Our target is the chi subunit of DNA polymerase III from Alphaproteobacteria: MTEILFYHLERHPLERVLPVLIEKSLGRGWRVVVETGSTERLQRLDETLWTYRDDSFLPHGVAGGPGEADQPVLLTTEPGNANRADIRFYVDRAVPESVDGYQRIVFLFDGHDPDAIAEARAAWKALRDGNDLTYWQQDANGRWEKKAGA

We start from this 74-residue minibinder: GRVVKHFLVIFPSGELLPIQVVVKKGESPEIIAEEVKKEAIRQGVSEEDAERIKEKALSLLLKAEITHAKIRLR

Predicted starting complex, target first:
């Protein structure tokens, strides 16, 4: 049984939401892996994590790069858990291979992309039995509302 | 065990240089700072600027146990 969170993005884009969630995960003492669906998104997230605050940044590496196994946050386009992450994020329509071995799985998907919504709903149905699922949807003001789950 | 130390160097021009060094846990600040200098040079930084980066990294590492920090060159 794995805790699985679905974040339906509306007001704020992935680049505004994801760094906050990563920061919270690191604050719990967790290692993080982020799987993206494309190299282009991976490059933008890499830049975002270096620059998202004026007085700080999120320490991270890119899969295949230096210290891969020891990175606190690892960005990847491939399956696998090279840095022994506790939490795995699926963004930019990345598709999970397995949810096993994580404390938490997080799907973030673009609420303005009907294909992304359809994929997230399919993943919800496939994963709902045997796991603890929660669905969060961002309202027009950027606030999160729980739409399903405990 | 090992750890990755991350430094983001900010040049006066505003240019950013991410530096990552893999060191053993508990490694001395002096060795970590030397690895930072070596990595800066490998990435094309001048010897003079790499020495300044090392000095600032060392100063930060001597103050506290850190995993990552920004280094602003002037």
């Amino acid at each position: 049984m794995t805790e699985i969170l679905f974040y339906h993005l509306e007001r704020h884009p992935l680049e505004r939401v994801l760094p906050v969630l990563i920061e919270k995960s690191l604050g719990r003492g967790w290692r993080v892996v982020v799987e993206t669906g494309s190299t282009e998104r991976l490059q933008r997230l890499d830049e975002t994590l270096w620059t998202y605050r004026d007085d700080s940044f999120l320490p991270h590496g890119v899969a295949g790069g230096p210290g891969e196994a020891d990175q606190p946050v690892l960005l990847t386009t491939e399956p696998g858990n090279a840095n022994r992450a506790d939490i795995r994020f699926y963004v930019d329509r990345a598709v999970p291979e397995s949810v096993d071995g994580y404390q938490r799985i997080v799907f973030l998907f673009d609420g303005h992309d009907p294909d992304a919504i359809a994929e997230a709903r399919a993943a919800w149905k496939a994963l709902r039995d045997g796991n603890d699922l929660t669905y969060w949807q961002q309202d027009a003001n950027g606030r999160w509302e729980k739409k399903a789950g405990a | 065990g090992r750890v990755v130390k991350h430094f983001l160097v900010i040049f006066p021009s505003g240019e950013l240089l991410p530096i990552q060094v893999v060191v053993k846990k508990g490694e001395s600040p002096e060795i970590i700072a030397e690895e930072v200098k070596k990595e800066a040079i490998r990435q094309g930084v001048s010897e003079e600027d790499a020495e300044r980066i090392k000095e600032k990294a060392l100063s930060l590492l001597l103050k506290a146990e850190i995993t990552h920090a920004k280094i602003r060159l002037r």

The site on chi is a helix carrying W50 and the loop that follows it. Three binder strands lie against it. On the first, H6 sits among chi's W50, F57, P59 and P72, flanked by V4 and L8. The second contributes P18 and Q20, and the third H68, K70 and R72.

Structures and binding changes alike come from a computer model, not from the lab. We compare each candidate with the template, our best design so far, and every mutation is in the binder.

We begin with H68Y/R72S. H68 rests on chi's F57 and P59, and R72 hydrogen-bonds to the backbone of chi's D54. When this pair is applied, contact with the target should weaken. Tyrosine keeps both neighbours, but serine loses the bond, probably for lack of reach.

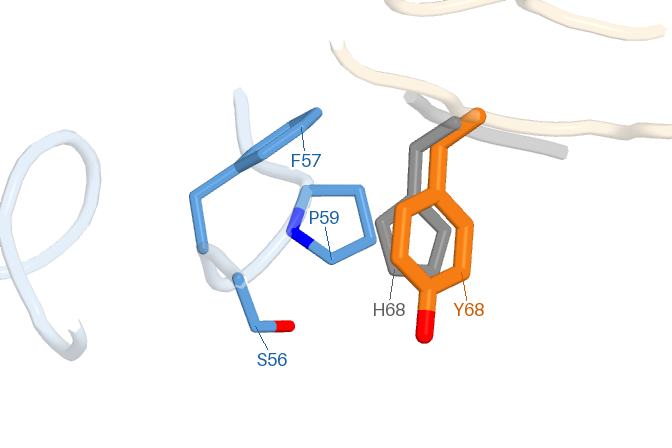
H68Y beside chi's S56, F57 and P59, with the old side chain gray, the new one orange and target residues blue. In every panel, a dashed line is a polar contact in that particular model; the discussion ignores those that don't recur across predictions.

Next, R2T/H68Y repeats the tyrosine and replaces an arginine that only brushes chi's D70. The verdict: probable impairment. Threonine actually gains a hydrogen bond to D70, so suspicion falls on the shared tyrosine, though it is not isolated.

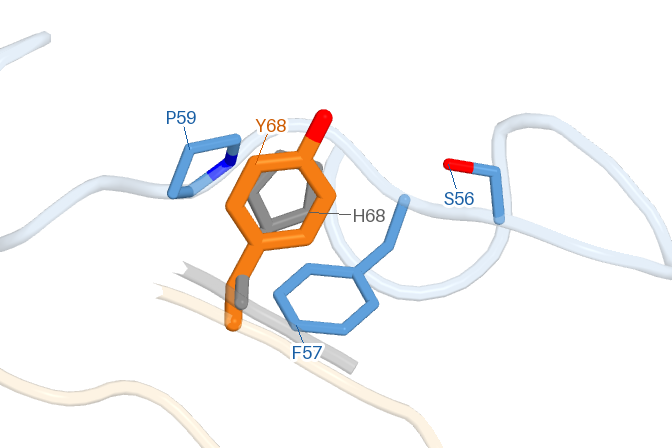
H68Y against chi's S56, F57 and P59.

H6L/H68V replaces both histidines lying on chi's F57 and P59; H6 also hydrogen-bonds to chi's Q71 and H60 backbone. With these in place, predicted binding falls steeply. The binder cannot be placed reliably, so we can only infer that the rings or their bonds are missed.

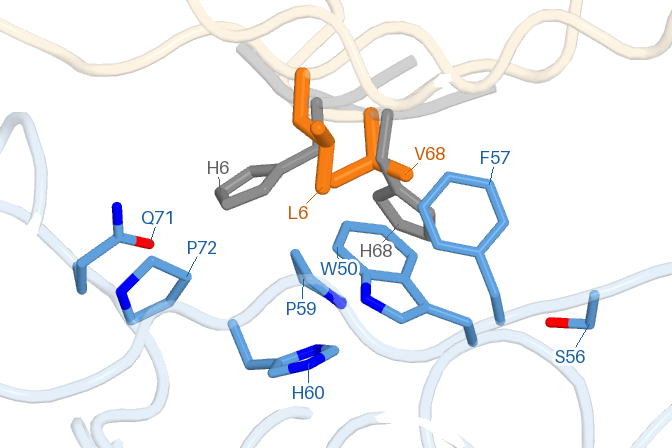
H6L/H68V among chi's W50, F57, P59, H60 and Q71.

Q20N/R72E alters the hydrogen-bond partners of chi's Q71 and D54. When we apply it, binding is expected to weaken. Both bonds disappear: asparagine is probably too short, and glutamate cannot donate a hydrogen bond to this acidic loop as arginine does.

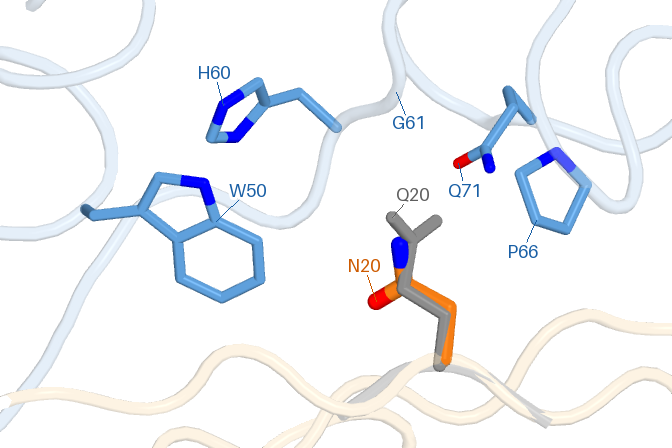
Q20N near chi's W50, H60 and Q71.

K56E/S59E changes two residues on the binder's second helix, neither in steady contact with chi. On this target: probable improvement. The glutamates make no steady contact either, although Q20 now leans on chi's W50. The contacts offer no direct explanation, but this becomes the template.

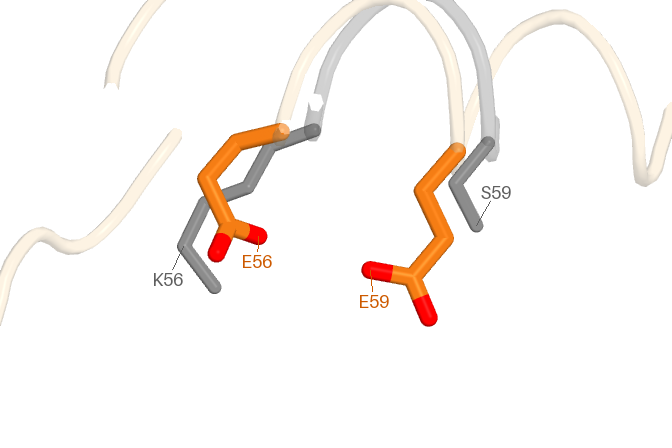
K56E/S59E, with no target residue near enough to draw.

Now take P18K/E65D. P18 lies against chi's W50, while E65 sits in a loop off the interface. With the pair in place, predicted binding rises. Lysine keeps the W50 contact and adds a salt bridge to chi's E47, the likely source of the gain, since D65 stays unengaged. We carry both mutations forward.

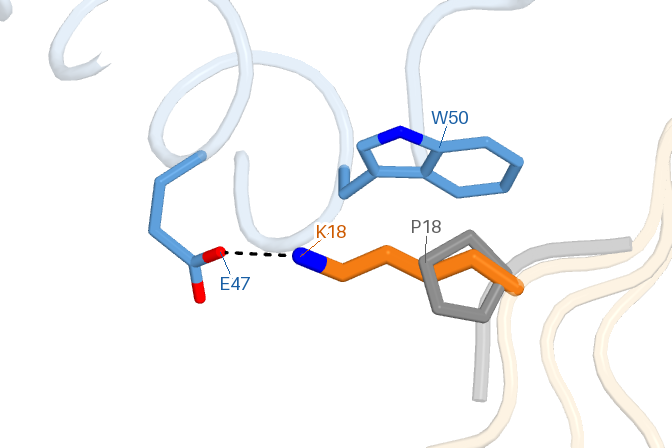
P18K beside chi's E47 and W50.

F7W/K18M replaces that bridging lysine, along with F7, which grazes chi's W50 and F57. Once these are applied, contact should weaken. Tryptophan still only grazes, and methionine covers W50 without the salt bridge. The missing charge probably matters, though a hydrogen bond that the template makes from H68 to chi's F57 backbone also goes.

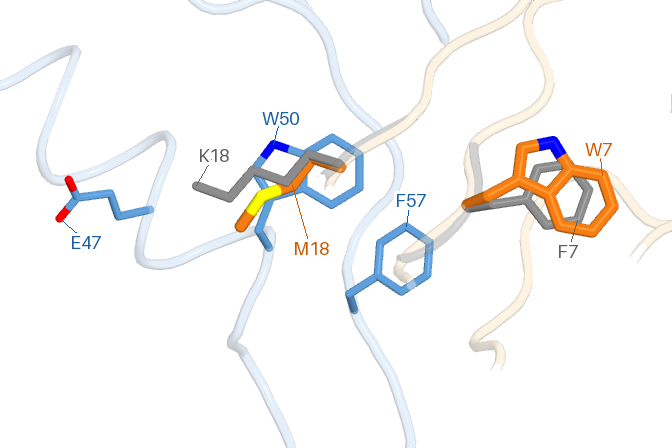
F7W/K18M near chi's E47, W50 and F57.

R2K/H68L swaps the arginine skimming chi's D70 and the histidine on chi's F57 and P59. The outcome: probable impairment. Lysine changes little, but leucine keeps only the F57 packing, and H6 loses chi's P72. A small polar ring seems to fit better at 68.

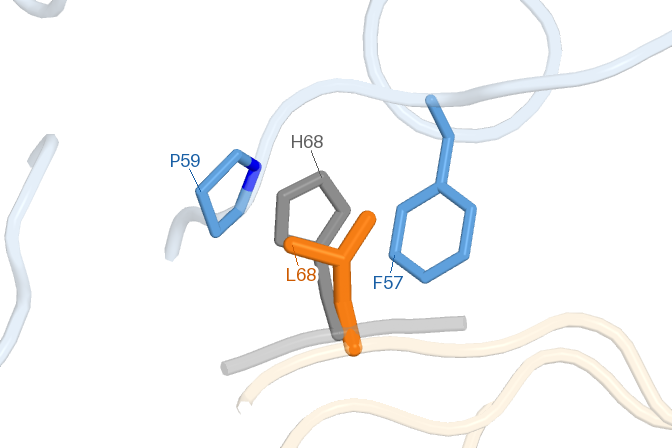
H68L beside chi's F57 and P59.

V4H/H6F changes the valine against chi's G67, D70 and Q71, plus the doubly hydrogen-bonded H6. With both in place, modelled binding drops sharply. H4 gains a bond to the G67 backbone, but phenylalanine loses both of H6's bonds and chi's W50. A ring alone is apparently not enough.

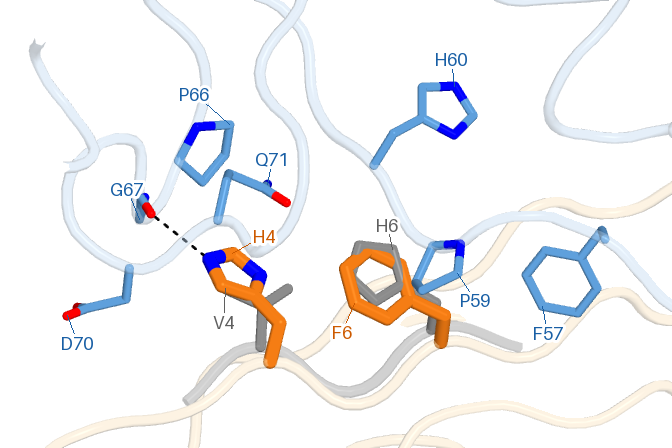
V4H/H6F among chi's F57, P59, H60, G67, D70 and Q71.

K18P/L62R returns the lysine on chi's E47 and W50 to proline and changes a second-helix leucine outside the interface. When this is applied, contact should weaken greatly. The salt bridge goes, Q20 leaves W50, and H6 leaves chi's P72. R62 makes no steady contact, though it might disturb the binder's fold.

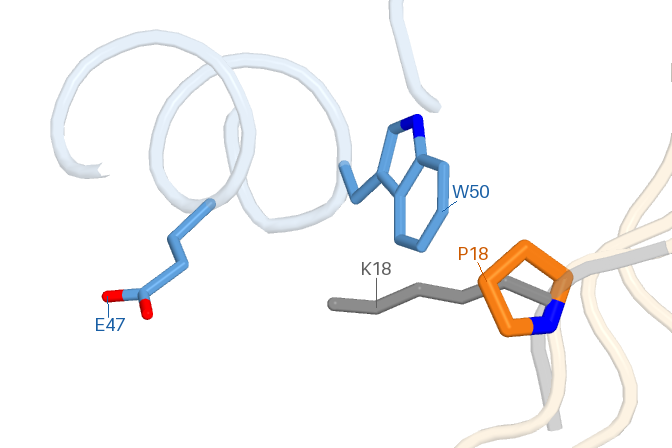
K18P beside chi's E47 and W50.

K18P/R42K pairs the same reversal with a conservative swap on the first helix, where R42 has no lasting target contact. Against chi: probable impairment, and a large one. Again the salt bridge and Q20's contact with chi's W50 vanish. Two different partners giving the same result point to K18P.

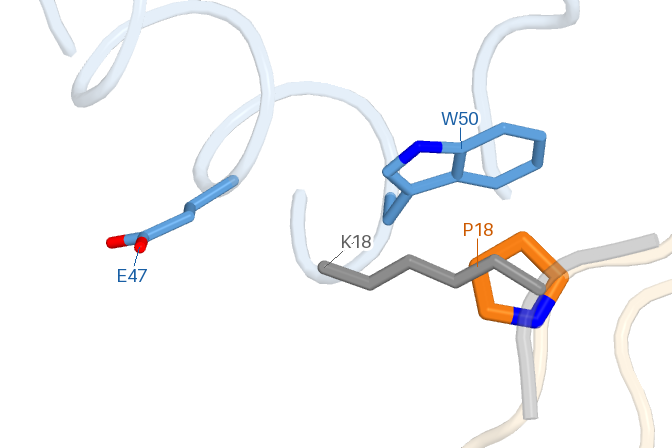
K18P with chi's E47 and W50.

H6S/K18E changes both the central histidine and the lysine paired with chi's E47. With these in place, predicted binding plunges. Serine touches only chi's F57, and Q20 trades chi's Q71 for the H60 backbone. Glutamate hydrogen-bonds to chi's W50 but sits near its D46, so repulsion probably compounds the lost packing.

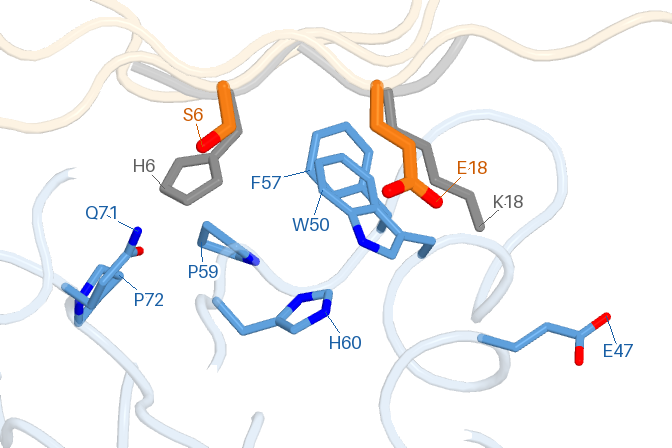
H6S/K18E among chi's E47, W50, F57, H60 and Q71.

H6S/I19M repeats the serine and changes an isoleucine that just skims chi's W50. When it is applied, contact should weaken. Serine again holds only chi's F57, and methionine stays marginal. The loss is milder than before, plausibly because K18 remains.

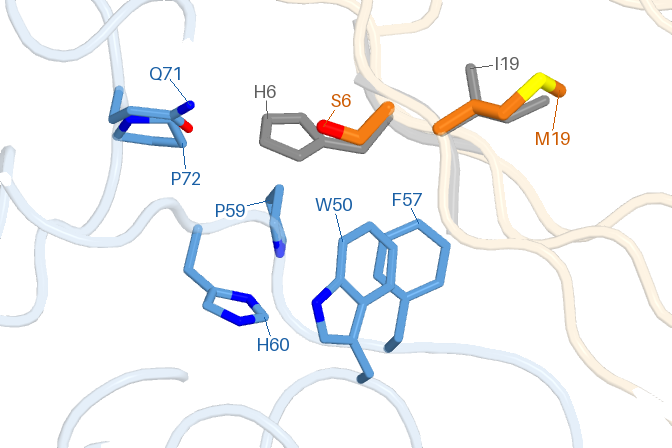
H6S/I19M among chi's W50, F57, H60 and Q71.

K18P/H68Y replaces the partners of chi's E47 and F57 backbone. On the target: probable impairment, by a wide margin. Both new residues keep the packing but lose the polar interaction, suggesting that packing alone falls short here.

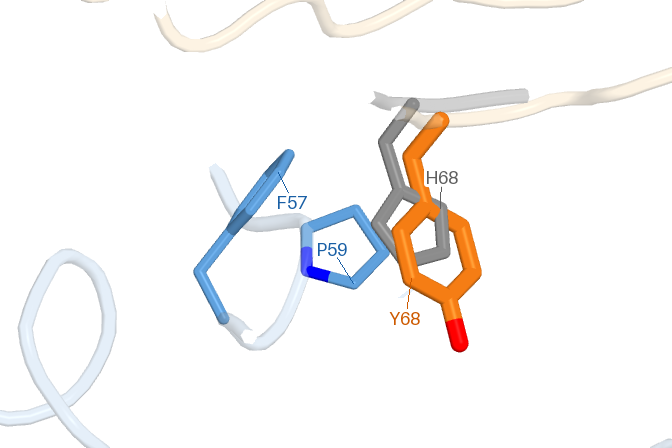
H68Y against chi's F57 and P59.

Now consider K5F/K70S. K5 has no steady target contact, while K70 lies along chi's D55, S56 and F57 and hydrogen-bonds to the backbone of R53, D54 and S56. With the pair in place, predicted binding rises. Serine makes a bond to the D55 backbone instead, and R72 gains a salt bridge to D55, although H68 loses its backbone bond. Perhaps the smaller residue makes room for R72, though F5 may help indirectly. Both join the template.

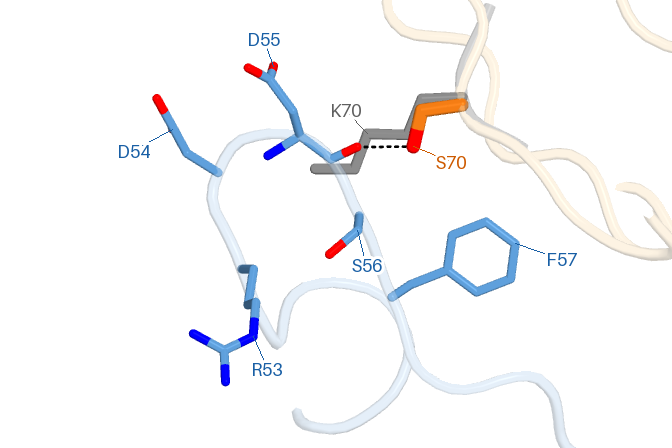
K70S beside chi's R53, D54, D55, S56 and F57.

L8P/I10V changes the leucine on chi's W50 and F57 and an isoleucine brushing chi's D54. When these are applied, contact should weaken. Proline keeps both aromatic neighbours, but valine has no steady contact, and S70 and R72 lose their links to chi's D55. Proline, lacking a backbone NH, may distort the sheet.

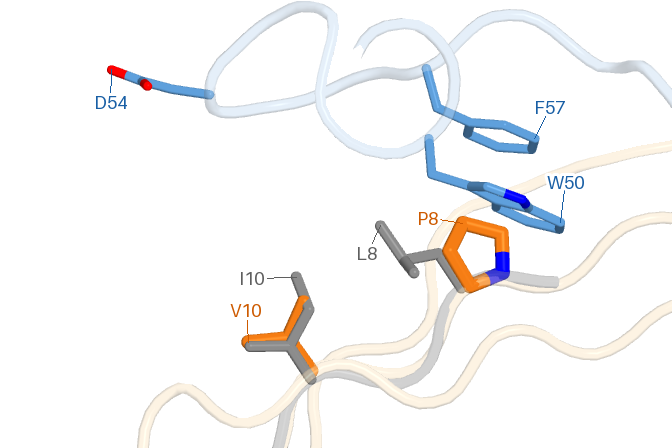
L8P/I10V near chi's W50, D54 and F57.

H6W/K18Y puts large aromatics in place of the histidine bonded to chi's H60 and Q71 and the lysine bridging to chi's E47. The result: probable impairment. Tryptophan keeps the packing and the H60 bond but loses Q71, and tyrosine trades the salt bridge for a hydrogen bond. V4 slips off chi's G67 and Q71, perhaps displaced by the added bulk.

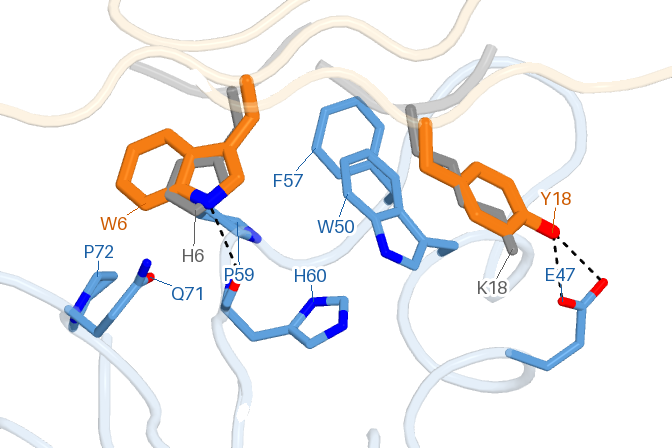
H6W/K18Y among chi's E47, W50, F57, H60 and Q71.

Our best design therefore carries K5F/P18K/K56E/S59E/E65D/K70S. Its interface is confidently modelled, and it is predicted to bind far better than the start: GRVVFHFLVIFPSGELLKIQVVVKKGESPEIIAEEVKKEAIRQGVSEEDAERIKEEALELLLKADITHASIRLR

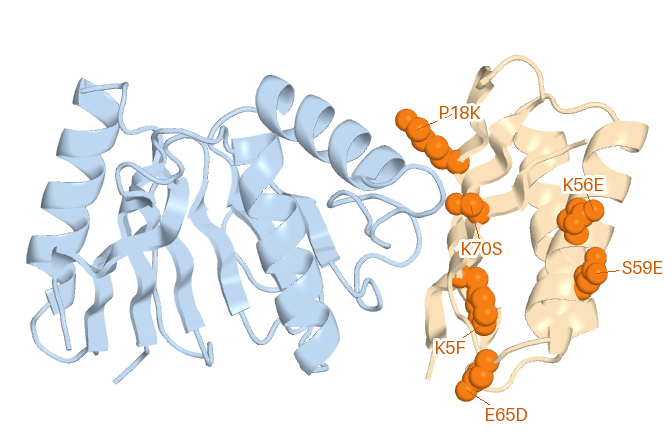
The final complex, with chi pale blue, the binder pale orange and the mutated side chains as orange spheres.

So what does chi want from a binder? The predictions favor histidine at 6, which packs among chi's W50, F57, P59 and P72 while bonding to H60 and Q71. They favor lysine at 18, lying on chi's W50 with its charge reaching E47. At chi's acidic D54 and D55, they favor a small serine at 70 alongside arginine at 72. Around these, the best design keeps hydrophobic V4, L8 and V22, the last on chi's P66, with glutamine at 20 and histidine at 68.

The mutations came in pairs, so individual blame is an inference. Still, the predictions argue against replacing H6 or H68, removing the positive charge at 18 or 72, bringing acids close to chi's own, or putting proline into the first strand at 8.